Side-chain preferences of a minibinder against an Agromyces atrinae Hpt domain

The binder covers a largely helical face of the Hpt domain-containing protein from Agromyces atrinae, where exposed hydrophobic side chains and small polar residues lie between charged patches. The binder is a 94-residue miniprotein that meets this face mainly with its first and third helices. All structures and outcomes described here are computed, and none has been tested experimentally.

Target sequence: MSASTDTLDVQALARLHVDLGCDTRALRRFVDDFVALWPTRKARLVAAVDAHDTDEVTVVLLSIGSTSTMAGAAALAESCDELLREAENLSGTKLVRLAATGDMCCRELRGYVEERYAAAS

Starting binder sequence: MERRERKREIALRVFGDFLEQLFKRLSEEFRRKLREGAESAIDALLDGTPSLSDFLPPDFDDEERAFAIILFLAYKFLVELIRKLIEAEERRER

At the start, the binder's first helix runs from the target's D55 across V59 and L62 toward L37 and F30. Its third helix reaches from the target's L20, over S66 and M70, to L84. Each trial makes one or more substitutions in the current lead, the best binder so far, and is compared with it.

Trial 1 combines E64F and L85Y in the third helix. E64 has no lasting contact with the target, while L85 rests against the target's L62. Predicted affinity is higher, and this variant becomes the current lead. F64 stays off the interface, but Y85 reaches the target's T58 as well as L62. The broader ring plausibly covers more of this patch, although neither substitution is tested alone.

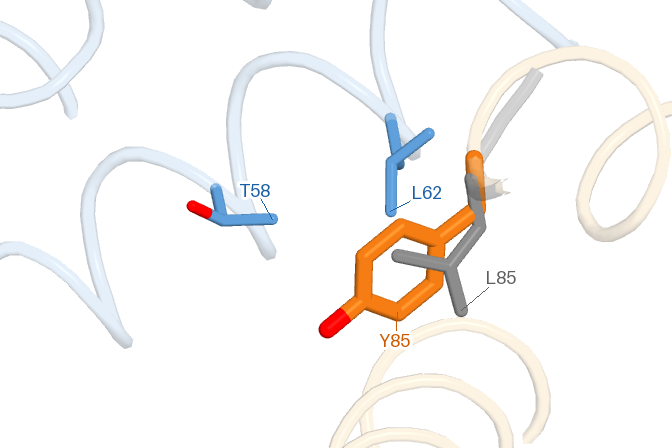
L85Y beside the target's T58 and L62, with the old side chain in gray, the new one in orange and target residues in blue. Dashes in these pictures mark polar contacts in a single prediction; the text follows the consensus of the predictions, so the two can differ.

Trial 2 makes L78A at a third-helix position that does not engage the target. The variant is a much poorer predicted binder. A78 makes no contact either, and the few contacts gained elsewhere do not explain the decline. The leucine may support the binder's own fold.

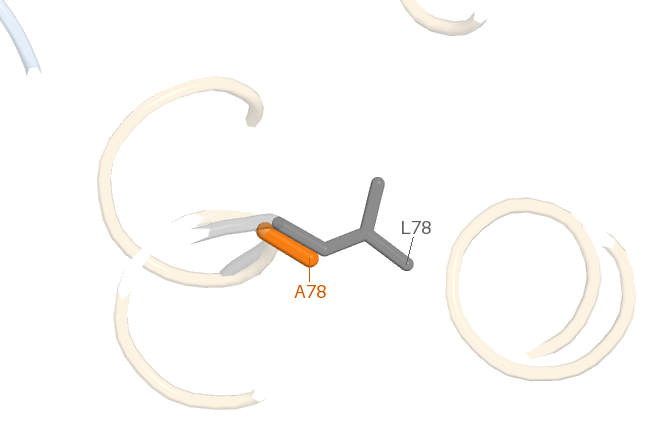
L78A, with no target residue near enough to be drawn.

In trial 3, R13N replaces a first-helix arginine that forms a salt bridge with the target's E56 and lies against V59. Predicted affinity is lower. N13 still touches V59, but the salt bridge is gone, probably because a short, neutral amide has neither the reach nor the charge to replace it.

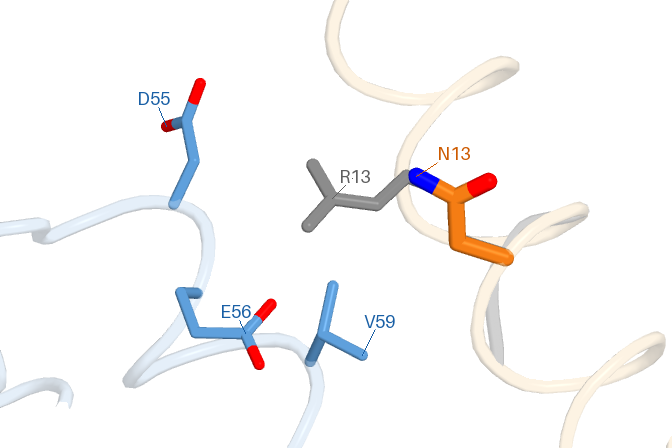
R13N with the target's D55, E56 and V59.

Trial 4 introduces F77Y, adding a hydroxyl to the third-helix ring that sits on the target's S66, T67 and M70. The substitution is predicted to be severely damaging. Y77 keeps S66 and M70 but trades T67 for T69, and the binder shifts, with its I10 losing the target's D55 and T58. The site seems to have little room for a longer, more polar ring.

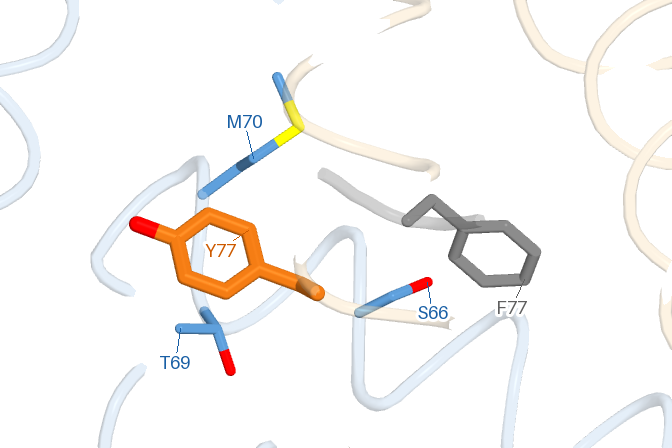
F77Y with the target's S66, T69 and M70, the old binder overlaid on the new pose.

Trial 5 brings together V14H, L73V and F77L. On the target, V14 touches V59, L62 and S63, L73 touches L20, and F77 covers S66, T67 and M70. By the model, this variant is far less likely to bind. It cannot be placed reliably on the target, so its contacts are unknown. A bulky, polar histidine or the loss of the phenyl ring could be responsible, but the effects cannot be separated.

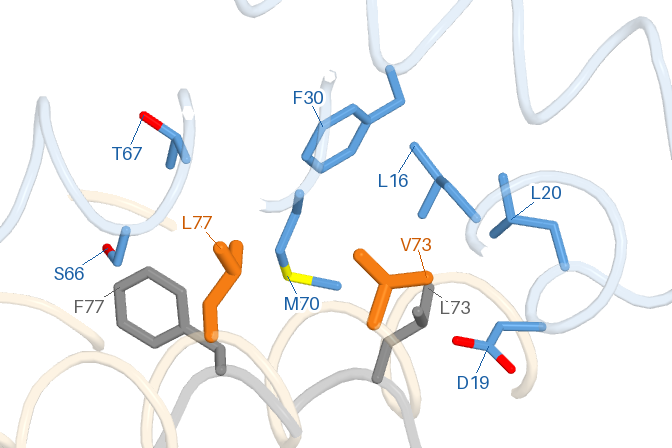
L73V and F77L among target residues including L20, F30, S66, T67 and M70.

Trial 6 tests R92Y near the binder's C-terminus, where the arginine hydrogen-bonds to the backbone of the target's L84 and R85. The result is a poorer predicted binder. Y92 finds no persistent partner, suggesting that a rigid ring cannot stand in for a long, flexible hydrogen-bond donor.

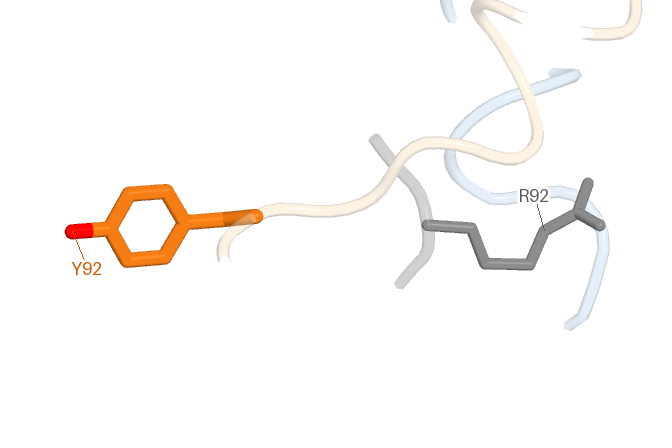
R92Y, with the old binder overlaid on the new pose and no target residue close enough to show.

Trial 7 makes V14L alone, lengthening the first-helix side chain that nestles among the target's V59, L62 and S63. Predicted affinity is much lower, and no dependable binding arrangement emerges. Leucine is also hydrophobic, so size or shape is the likely problem. Crowding here could also account for the histidine variant in trial 5.

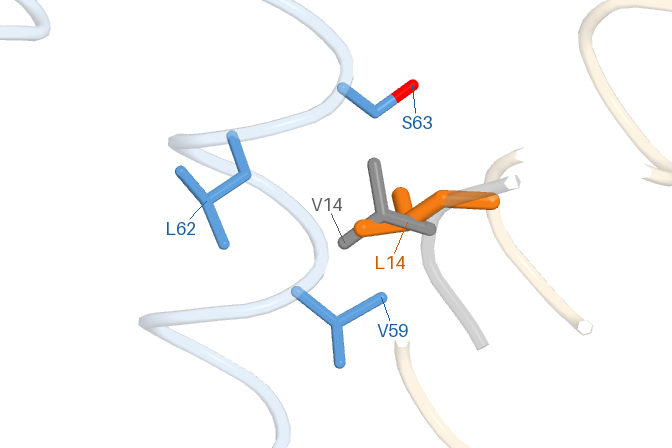
V14L with the target's V59, L62 and S63.

Trial 8 combines R6W, I10R and Y85F. R6 pairs with the target's D55, I10 lies on its D55, T58 and V59, and Y85 meets its T58 and L62. The set is predicted to be highly damaging and leaves the binder's position uncertain. It removes a salt bridge partner, puts a long charged group in place of a compact hydrophobic one and deletes a hydroxyl, any of which might contribute.

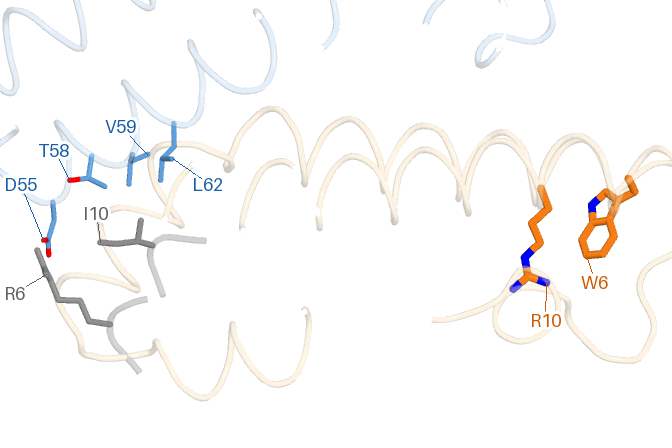
I10R and R6W, overlaid on the earlier pose, with the target's D55, T58, V59 and L62.

Trial 9 pairs L22A with F77D. L22, at the end of the first helix, touches the target's F30, D33 and L37, and F77 lies over its S66, T67 and M70. The model rates binding as much less likely and finds no trustworthy complex. A carboxylate would be a poor match for the target's methionine, although the shortening at position 22 may also matter.

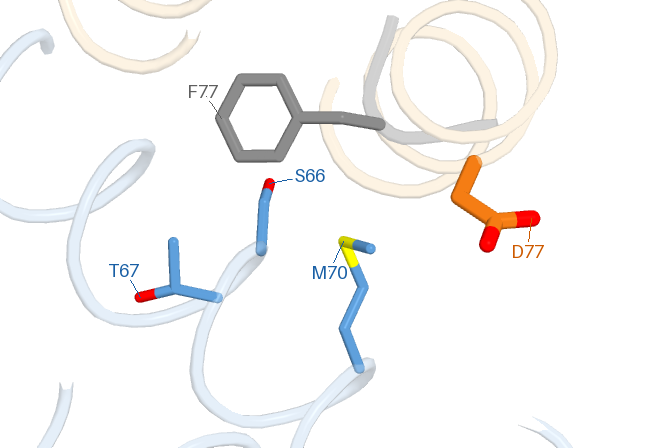
F77D, overlaid on the earlier pose, with the target's S66, T67 and M70.

In trial 10, A88L enlarges a third-helix alanine that faces the target's L84. Predicted affinity falls sharply, and the binder has no well-defined placement. The two surfaces probably approach so closely here that a methyl group fits where a leucine does not.

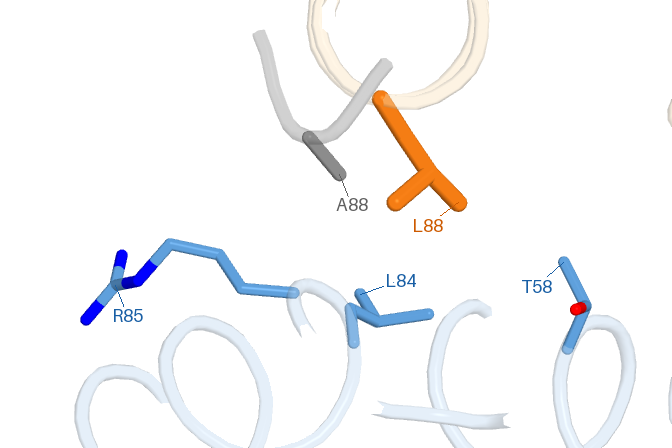
A88L with the target's T58, L84 and R85.

Trial 11 makes I10F, changing the first-helix residue that rests on the target's D55, T58 and V59. This variant is a far poorer predicted binder, with no reliable model of its interface. The ring may be too large for the space between the helices, as may the arginine placed here in trial 8.

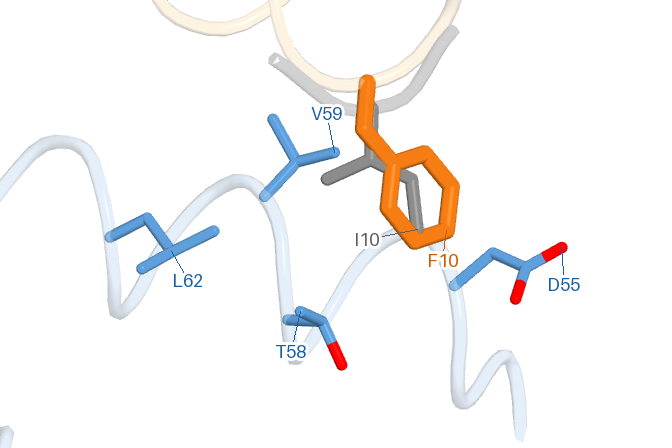
I10F with the target's D55, T58, V59 and L62.

Trial 12 introduces R25S in the loop after the first helix, where the arginine has no regular target partner. The substitution is predicted to be advantageous and is carried forward. S25 also stays clear of the target, while the binder's L73 moves its contact from the target's L20 to M70. That same M70 contact appears in poorer variants, so the contacts offer no clear explanation.

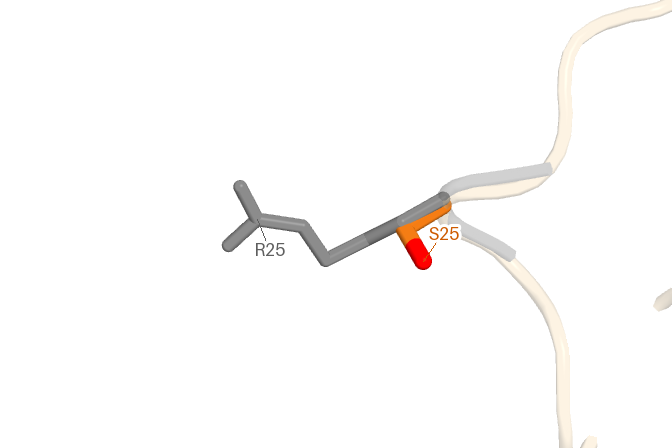
R25S, with no target residue within drawing range.

Trial 13 tests R92V. In the current lead, this arginine donates a hydrogen bond to the backbone of the target's L84. Predicted affinity is much lower. V92 makes no stable contact, and the binder's I10 and L22 lose some of theirs. Like tyrosine, valine fails to reproduce the backbone bond, which may help secure this end of the helix.

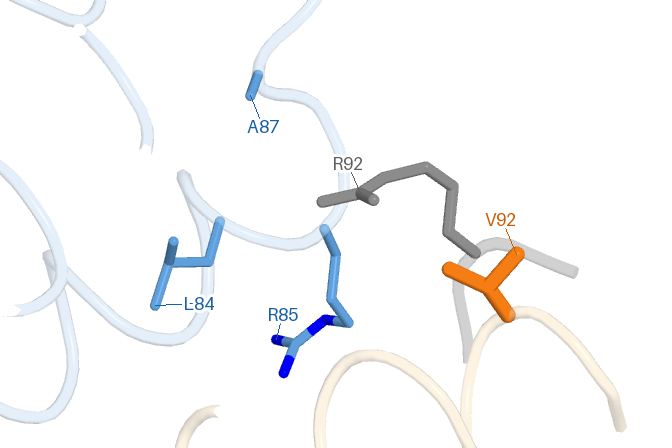
R92V with the target's L84, R85 and A87.

Trial 14 combines E80Y and L81Q in the third helix. E80 lies against the target's S66 and T69, and L81 only grazes its L62 and S66. Together they are predicted to be very damaging. Q81 hydrogen-bonds to the target's T69 and G65 backbone, but Y80 loses hold of the target, and the binder's V14 parts from the target's S63. The new bonds may not repay the lost packing and the removal of a hydrophobic leucine.

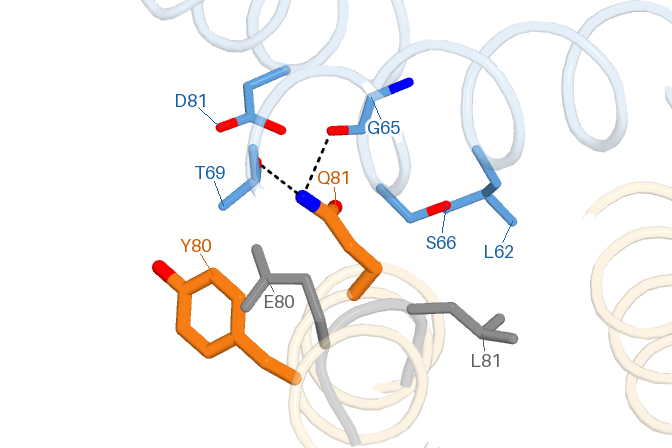
L81Q and E80Y with the target's L62, G65, S66, T69 and D81.

Trial 15 makes D17E, L22E and Y85D. On the target, D17 forms a salt bridge with R44, L22 touches F30, D33, L37 and T67, and Y85 covers T58 and L62. The variant is much less likely to bind, by the model, and its placement is unresolved. Acidic groups facing two largely hydrophobic patches are a plausible cause, while the effect of lengthening D17 remains unknown.

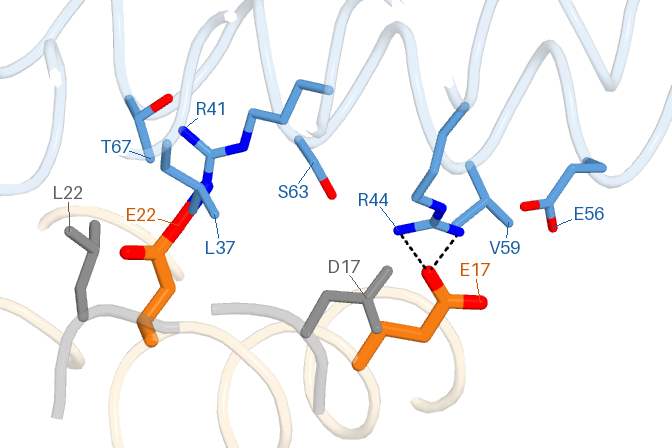
L22E and D17E with target residues including L37, R41, R44 and T67.

Trial 16 joins R6M, A88E and R92N. R6 pairs with the target's D55, while A88 and R92 meet the side chain and backbone of its L84. The outcome is a much poorer predicted binder with no credible docked structure. Glutamate may crowd position 88 as leucine seems to, but the loss of either arginine could also contribute.

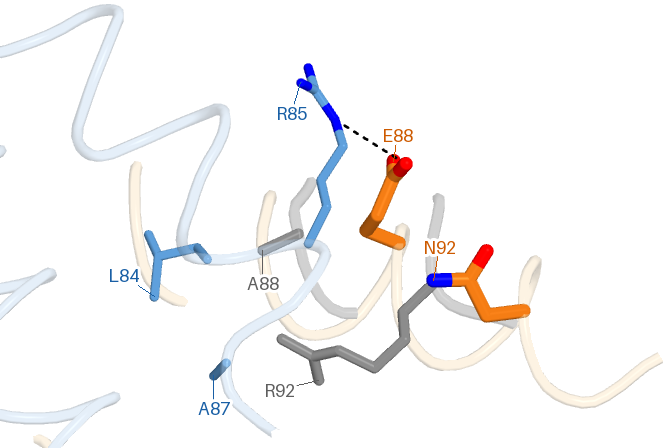
A88E and R92N with the target's L84, R85 and A87.

Trial 17 makes K24S in the loop. This lysine pairs with the target's D33 in the starting design but has no consistent contact in the current lead. Predicted affinity is higher, and the substitution is kept. S24 gains no partner and the binder's F72 loses the target's D19, so the contacts do not account for the gain. Serine may suit the loop, or less positive charge may help near the target's arginines.

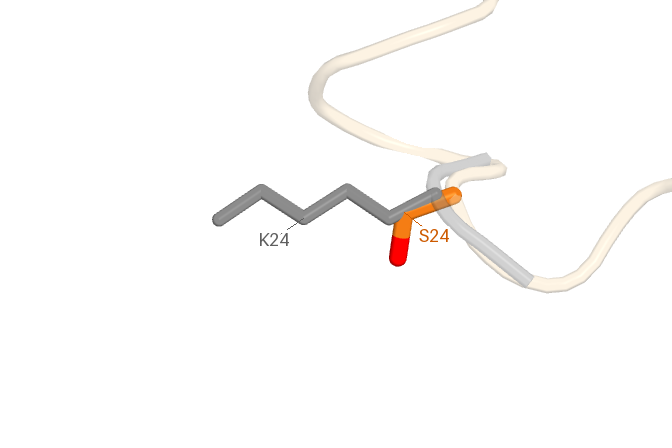
K24S, with no target residue close enough to appear.

In trial 18, F77W enlarges the ring that covers the target's S66, T67 and M70. Predicted affinity drops steeply. W77 touches S66 and T69 but leaves T67 and M70, and the binder's L22 and E80 also lose contacts. As with tyrosine, the larger ring appears unable to sit where phenylalanine does.

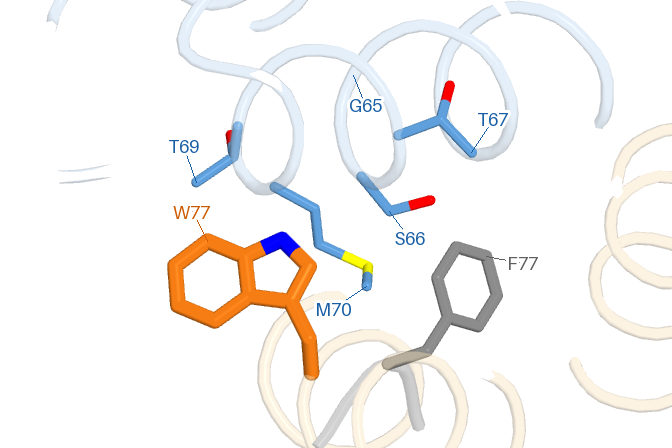
F77W with the target's G65, S66, T67, T69 and M70.

Trial 19 combines L22T, L73V and I82V. L22 touches the target's F30, D33 and L37, L73 touches its L20, and I82 has no sustained contact. The variant is a better predicted binder and becomes the current lead. T22 keeps only F30, V73 and the binder's F72 meet the target's D19, and V82 stays off the interface. Smaller side chains may let the helices settle more comfortably, but none can be credited individually. L73V, also present in trial 5, is evidently tolerated by the model in this setting.

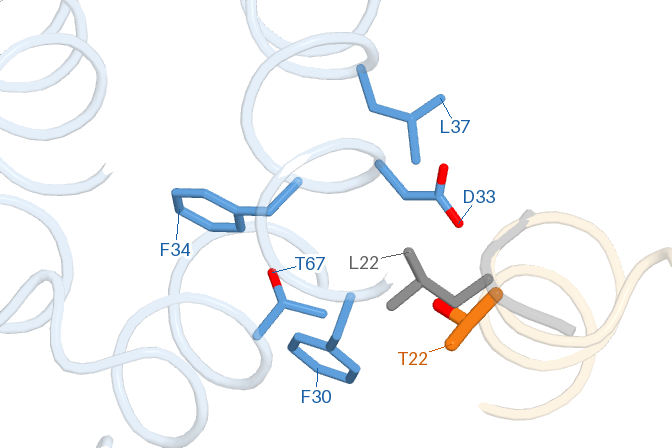
L22T with the target's F30, D33, F34, L37 and T67.

The design from trial 19 is the best overall. It carries L22T, K24S, R25S, E64F, L73V, I82V and L85Y, has a confidently modelled interface, and is a far better predicted binder than the starting design.

Final binder sequence: MERRERKREIALRVFGDFLEQTFSSLSEEFRRKLREGAESAIDALLDGTPSLSDFLPPDFDDEFRAFAIILFVAYKFLVELVRKYIEAEERRER

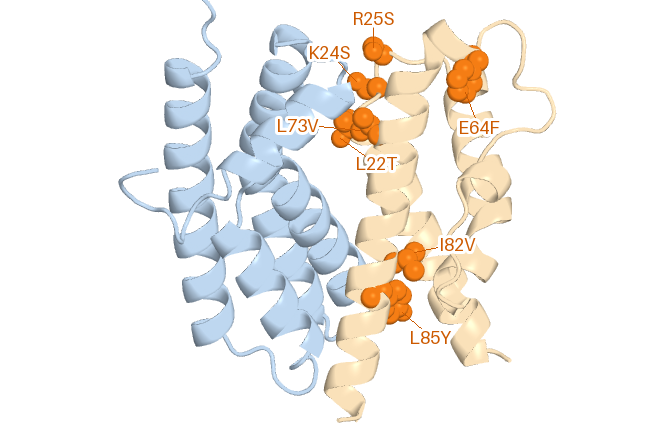
The final complex, with the target in pale blue, the binder in pale orange and side chains that differ from the start as orange spheres.

Against this target, the predictions favor a closely fitted hydrophobic center. Binder position 77 prefers phenylalanine over the target's S66, T67 and M70. Positions 10 and 14 suit compact, branched side chains, isoleucine and valine, around the target's T58, V59 and L62, and position 88 suits alanine against its L84. Tyrosine at 85, threonine at 22 and valine at 73 belong to the best design, though each arrives with other substitutions.

Around this center, the predictions favor arginine at binder position 13, opposite the target's E56. Arginine also does better than tyrosine or valine at 92, although its backbone bond is not a steady feature of the final model. The binder's R6, D17, K76 and K84 retain salt bridges with the target's D55, R44, D19 and D81, respectively, but their separate contributions are untested. Away from direct contact, serine is preferred to the basic residues at loop positions 24 and 25, and leucine to alanine at 78. The clearest things to avoid are larger side chains at positions 10, 14, 77 and 88 and, less certainly, acidic groups facing the target's hydrophobic patches.